# Mutating a nanobody against a bacterial L,D-TPase domain

The surface this nanobody covers is a patch of strands and neighbouring loops on a bacterial L,D-TPase catalytic domain-containing protein. Two phenylalanines and a proline give the strands a nonpolar face, with lysines alongside.

Target sequence: MASANITLNARKNCPRAPHQGCWGSTAFGFLKFGSHTVPVTASGNRSYNMDVTLKASDCYLNKRSTEFNVDMPYAVGPIEWKTGVYVHQYPMMCSAGCIHLNPGDARAFHDWVKQNAPVRLIVKSTF

Starting nanobody: QVQLQESGGGLVQAGGSLRLSCAVSGSSFIILLVDWYRQAPGKQRELVASLEIYGGTNYADSVKGRFTITRDNAKNTVYLQMNSLKPEDTAVYYCHALVLILSEDPTIEDYWGQGTQVTVSS

Backbone model:
């Protein structure tokens, strides 16, 4: 079984600049899959501890999140079903829960999971 | 290893301008963000401007409209253009970077420059 790992091991308080009253923080980390290592961002306001098996059907060219009212290009998930947490393309900034990848990286991960499914994904934060 | 080299500080009259530079050098890294902080004597270090590598820019209210952060990707250098300077802008300015170190055992690390003095006279 192919595997991938997300490690989230740094945080920076949101707002990173002048959004007064904002309370989120941005978590920073990396995703390892195949021979690739790419940066990720996520929520710094929660911890992550997931161990999921991804199928090819968990890979979307686009997934609409009605909860967050946002498109999620190249989404892979859910990695946390009850909260609807996905790995997807988005600007590298704080989130409510999802894990964000840069455009090229998101496509690469999405396609890699689809091609190598089933894939074990482990997601852990050090916070 | 990654190193940050600041330059461009100095003495300037109120109303004047300065451009600070932060050059990021090293091997096998990805810059995640670059910030400018400042610290005046007796005060806590405060965030001035932030550049998210794949996102937008953010500024402290006290400098918004006067300061601009930009990047030259070819040179791995980040700039802080400071216009309409005021005596209140007098501080040591620090460049900070959050960096993904690419290795067999990747890490995310903070790097700080040594600081550059900006003094704005009335």

Numbering runs sequentially along each chain, and residues belong to the nanobody unless marked as the target's. At the start, the CDR1 and CDR3 loops cover target F28, F30 and P39, while CDR2 reaches target A17, M92 and N102. All structures and effects described here come from computation, with no experimental measurement. Each variant is made from the best design so far, the working design, and compared with it.

1. What do L98F and P106Y, both in CDR3, do? Predicted affinity falls sharply. Beforehand, L98 rests on target F28, and P106 lies against target F30, K32 and T37. The variant cannot be placed reliably on the target. Either aromatic ring may be too large for its site, and the starting design stays.

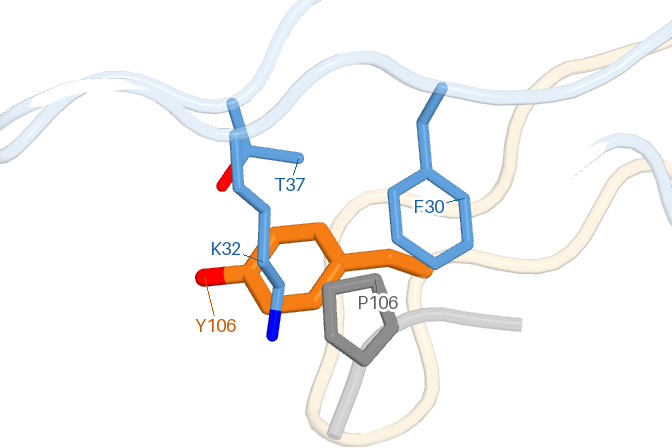
P106Y beside target F30, K32 and T37, with the old side chain in gray, the new one in orange and target residues in blue. Only one of the repeated predictions is pictured each time, with dashes for its possible hydrogen bonds; the text counts only contacts that most of the models share.

2. How do Y54D and G56F in CDR2 fare? Computed binding goes up greatly. Y54 lies against target M92 and N102, whereas D54 forms a salt bridge with target R16. F56 covers target P15 and R16, where glycine has no lasting contact. The nanobody also shifts, bringing E52 onto target P15 and I53 onto target M92. An arginine can engage both an acid and an aromatic ring, so both mutations may contribute. Both enter the working design.

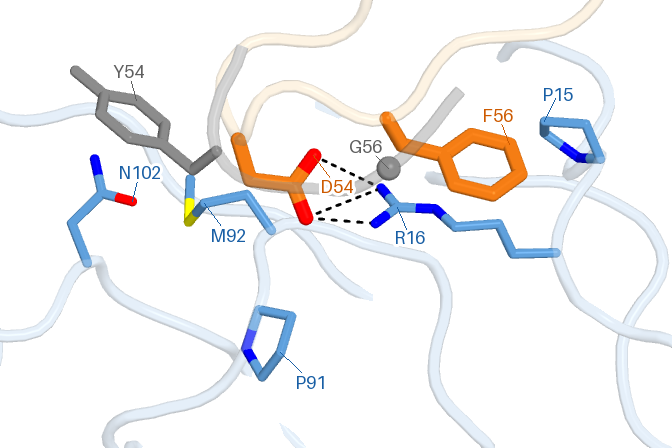
Y54D and G56F with target P15, R16, M92 and N102.

3. What follows from L33A in CDR1 with F56G in CDR2? The pair is predicted to impair binding and is dropped. Position 33 trades target F28 for target K12, and glycine gives up the ring's contacts with target P15 and R16. D35 replaces D110 in a salt bridge to target K12, while E52 loses its bridge to target R16. Reduced nonpolar packing is a plausible cause.

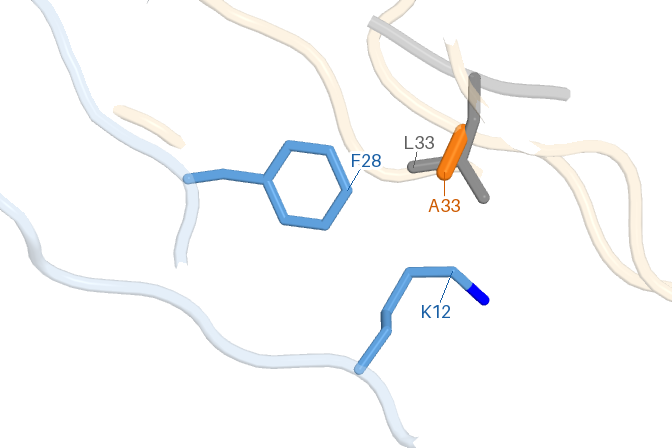
L33A with target K12 and F28.

4. What happens with L33Q in CDR1 and P106H in CDR3? Computed binding goes down steeply, and no dependable pose emerges. The working design keeps L33 on target F28 and P106 on target F30, K32 and T37. Both replacements are more polar, which may suit these aromatic neighbours poorly.

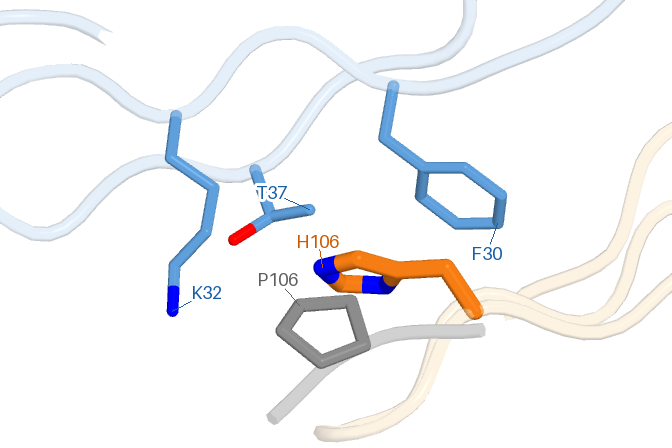
P106H with target F30, K32 and T37.

5. What does S103G in CDR3 do? Predicted affinity is essentially unchanged. Neither serine nor glycine holds a contact with the target, so this side chain seems dispensable. L33 picks up a contact with target K12 without evident benefit, and the working design stays as it is.

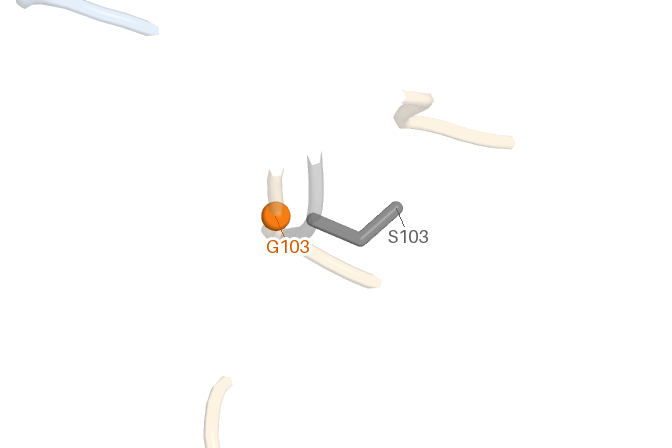
S103G, with no target residue near enough to draw.

6. How does the design respond to E104Y and I108W in CDR3? They are predicted to impair binding severely and are discarded. In the working design, the E104 backbone hydrogen-bonds to target K32, and I108 fits against target F28, G29 and F30. The variant's placement is uncertain. Tryptophan may be too bulky to lie so close to the strand, though the tyrosine could also contribute.

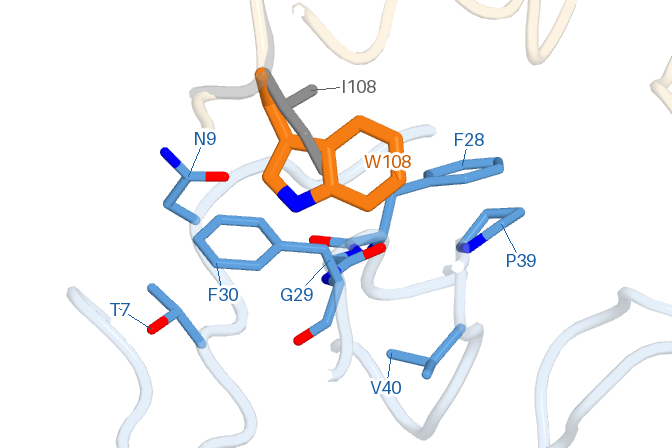
I108W laid onto the earlier design's pose, near target N9, F28, G29 and F30.

7. What comes of I30S in CDR1 with P106W in CDR3? Predicted affinity falls a long way. I30 on target P39 and P106 on target F30, K32 and T37 give way to a model with no trustworthy pose. Serine offers less nonpolar surface and tryptophan may crowd the strands. Neither is kept.

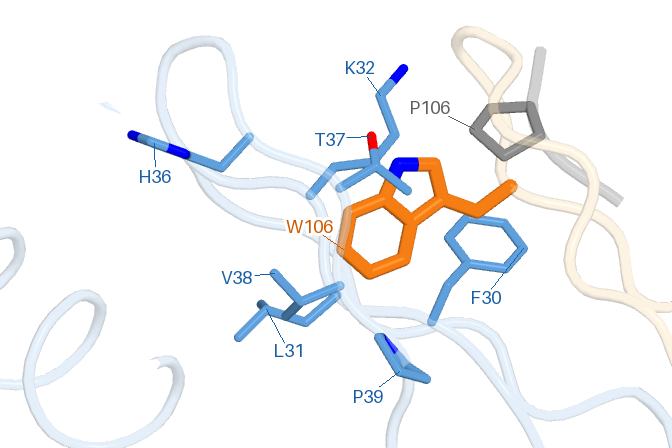
P106W overlaid on the earlier design's pose, near target F30, K32, T37 and P39.

8. What is the effect of I53P in CDR2? Predicted affinity rises. Isoleucine touches target P39 and M92, while proline keeps the methionine contact and meets target F28 instead of P39. Elsewhere, T107 gains a hydrogen bond to target N9 and I108 reaches target A10, although E52 loses its salt bridge to target R16. Proline may help by fitting against the aromatic ring and stiffening the loop. I53P is carried forward.

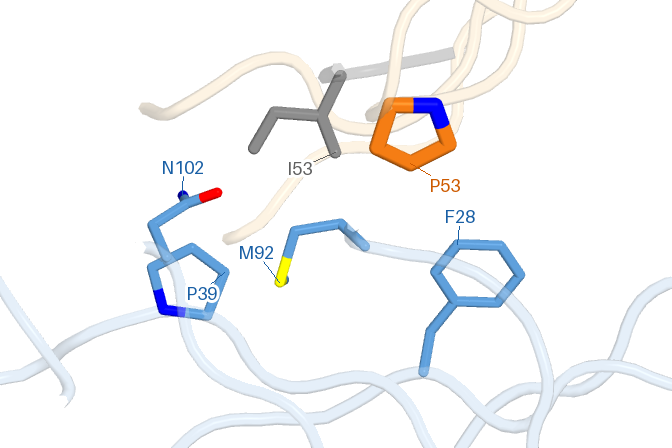
I53P with target F28, P39, M92 and N102.

9. How do L33F in CDR1 and D54N in CDR2 fare? Computed binding goes down, so neither is adopted. F33 touches target K12 and F28, as leucine does. The uncharged N54 stays on target M92 but loses target P91 and the salt bridge to target R16. F56 also leaves target P15, and T107 loses its bond to target N9. The missing charge may matter, but its effect cannot be separated from that of the larger ring.

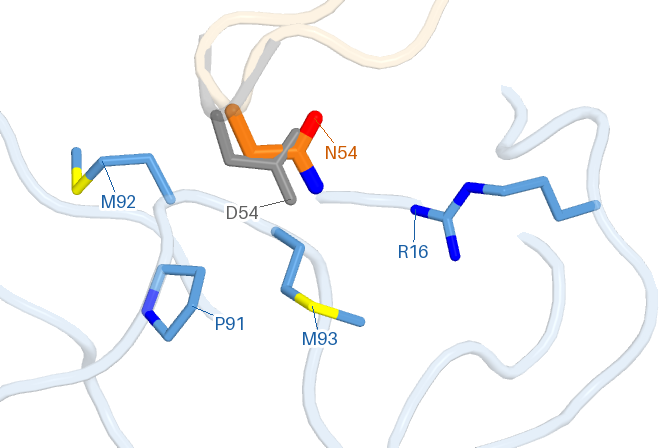
D54N with target R16, P91, M92 and M93.

10. What do V34T in CDR1 and F56P in CDR2 do? Predicted affinity falls, and the working design stands. Position 34 has no stable target contact in either form, while P56 loses the hold on target P15 and R16. The pose moves, taking P53 off target F28 and breaking the bridge from D54 to target R16. New hydrogen bonds, from E52 to target T26 and from D54 to the backbone of target M92, apparently do not compensate.

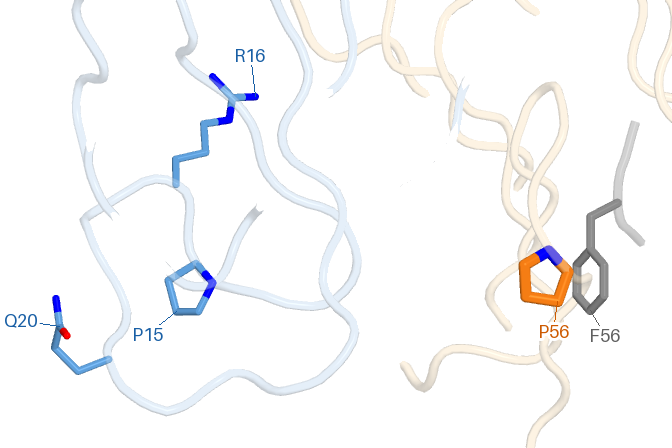
F56P with target P15, R16 and Q20.

11. What happens with D35N in CDR1 and S103G in CDR3? The pair is predicted to improve binding. Neither position touches the target consistently before or after, so direct contacts do not explain the gain, although E52 regains its salt bridge to target R16. Since S103G alone is neutral in an earlier background, an indirect effect of D35N seems the likelier cause. Both join the working design.

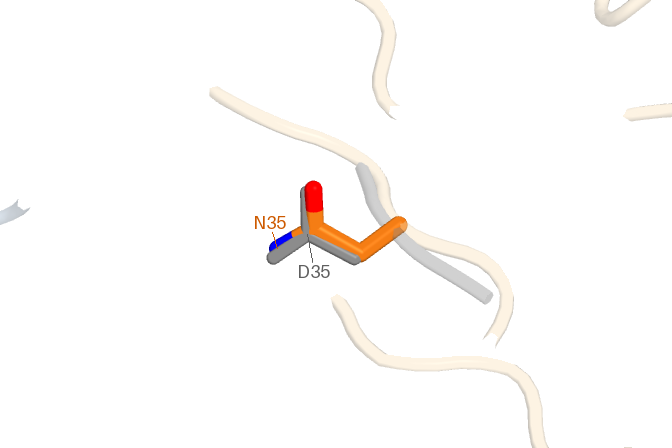
D35N, with no target residue close enough to show.

12. What follows from L32R in CDR1 with P106S in CDR3? Computed binding goes down sharply, leaving no reliable pose. The working design retains L32 against target F28 and P39, and P106 against target F30, K32 and T37. Arginine would bring charge to a nonpolar spot. Serine is too small to suggest crowding, but its polarity may be unwelcome.

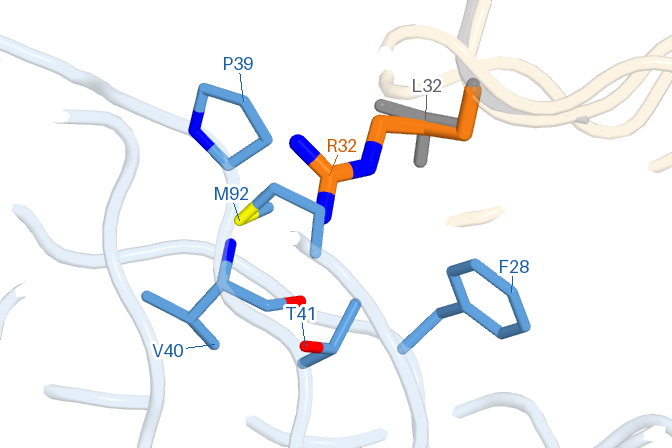
L32R laid onto the earlier design's pose, near target F28, P39 and M92.

13. How does the design respond to D54I in CDR2 and L102H in CDR3? Predicted affinity falls greatly, and both are set aside. I54 lies against target P91, M92 and M93 but cannot form the salt bridge to target R16. H102 loses leucine's contact with target T37. F56 also slips off target P15, and the I108 backbone loses its hydrogen bond to target N9. Nonpolar contact at position 54 seems unable to offset these losses.

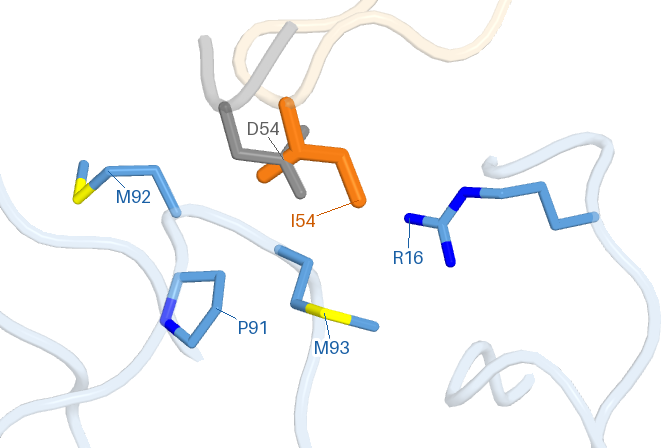
D54I with target R16, P91, M92 and M93.

14. What comes of L32F in CDR1 with L100D in CDR3? These mutations are predicted to impair binding heavily, and the variant has no convincing placement. The two leucines, which are kept, share target P39, with L32 also on target F28 and L100 on target F30. Burying an aspartate there is probably costly, and the larger F32 may add strain.

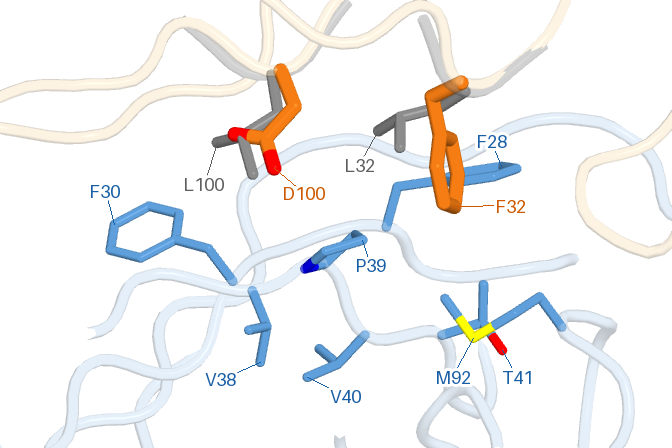
L32F and L100D overlaid on the earlier design's pose, near target F28, F30 and P39.

15. What does L33F in CDR1 do alone? Computed binding goes down. The ring keeps leucine's contacts with target K12 and F28 and adds target P15, but F56 loses its own contact with that proline. F56 suffers the same loss in variant 9, suggesting that extra bulk at position 33 disturbs CDR2 packing. Leucine stays.

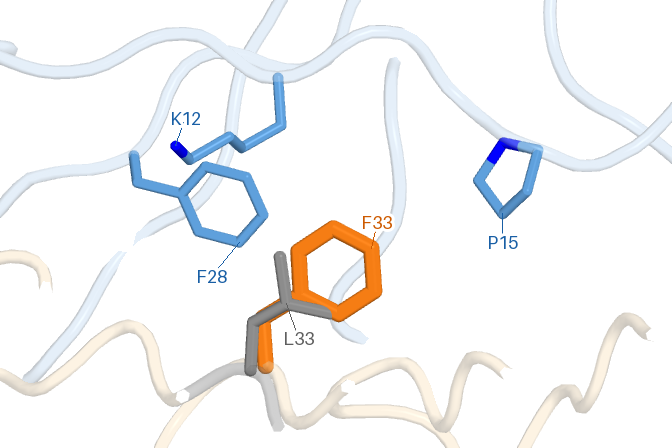
L33F with target K12, P15 and F28.

16. How do P53L and F56I in CDR2 fare? Predicted affinity falls steeply, so neither is kept. L53 retains target M92 but swaps target F28 for P39, resembling the earlier isoleucine. I56 holds target R16 but misses target P15. Both T107 and the I108 backbone lose their hydrogen bonds to target N9. Shape seems to matter here, since nonpolar character alone does not preserve the fit.

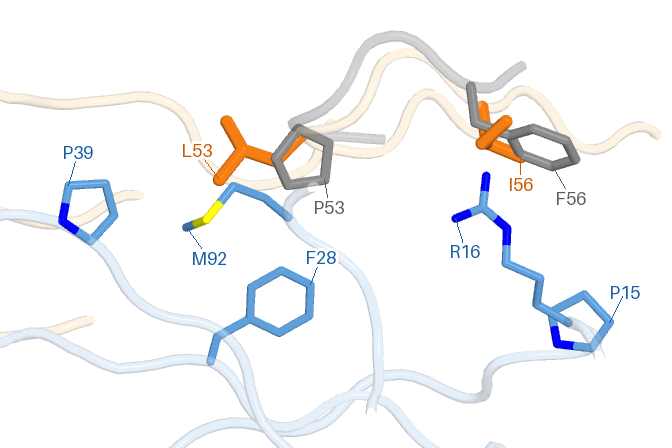
P53L and F56I with target P15, R16, F28, P39 and M92.

17. What is the effect of I30L in CDR1 with P106A in CDR3? Computed binding holds about level. L30 rests on target P39, which I30 now only grazes. A106 keeps target F30 but loses target K32 and T37. Meanwhile, the G103 backbone bonds to target K32 and I108 reaches target F30. These gains may balance the losses, and the working design is unchanged.

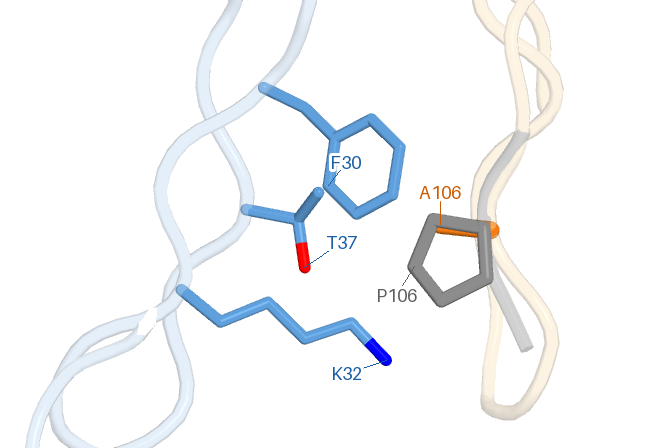
P106A with target F30, K32 and T37.

18. What happens with L100I and P106R in CDR3? They are predicted to impair binding greatly, and no pose can be trusted. The working design keeps L100 on target F30 and P39, and P106 on target F30, K32 and T37. Arginine would put a long, positive side chain beside the target's lysine, while isoleucine's different branching may also fit poorly.

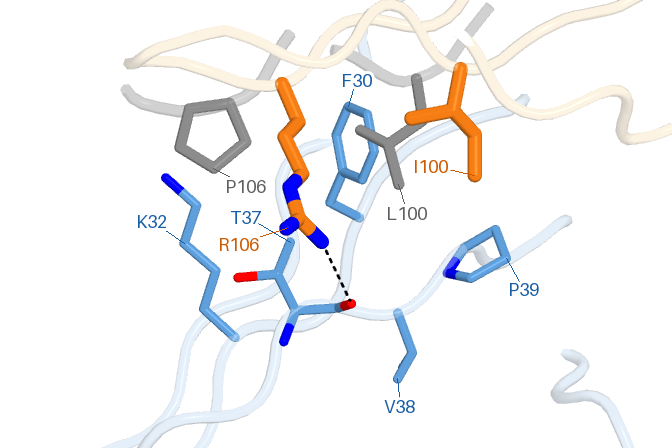
P106R and L100I with target F30, K32, T37 and P39.

The best design overall is variant 11, which carries D35N, I53P, Y54D, G56F and S103G. Its predicted affinity is far above that of the starting nanobody, and its interface is modelled with confidence.

Final nanobody: QVQLQESGGGLVQAGGSLRLSCAVSGSSFIILLVNWYRQAPGKQRELVASLEPDGFTNYADSVKGRFTITRDNAKNTVYLQMNSLKPEDTAVYYCHALVLILGEDPTIEDYWGQGTQVTVSS

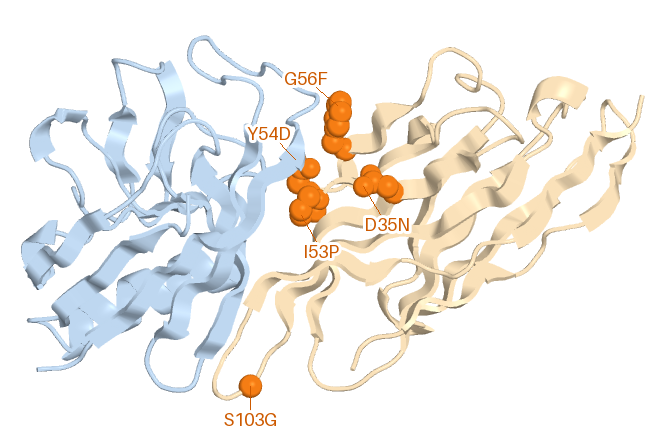
The whole final complex, with the target in pale blue, the nanobody in pale orange and side chains that differ from the start as orange spheres.

On the target's strands, the predictions favor nonpolar side chains of modest size. L32, L33, L98, L100, P106 and I108 cover the patch around target F28, F30 and P39. Polar contacts border it: D110 pairs with target K12, T107 and the I108 backbone bond to target N9, and the E104 backbone bonds to target K32.

On the target's loops, they favor an acid at position 54 for target R16, supported by E52, and an aromatic ring at 56 across target P15 and R16. Proline at 53 links the two regions by touching target F28 and M92. Neutral asparagine appears preferable at 35, though it has no steady contact.

The predictions argue against enlarging L33 to phenylalanine. Mostly paired mutations also suggest, less certainly, avoiding charge at 32 or 100, great bulk at 108, and loss of the acid at 54 or the ring at 56. At 106 they favor a small, nonpolar residue, proline or alanine, since every variant with a larger or more polar one there fares far worse.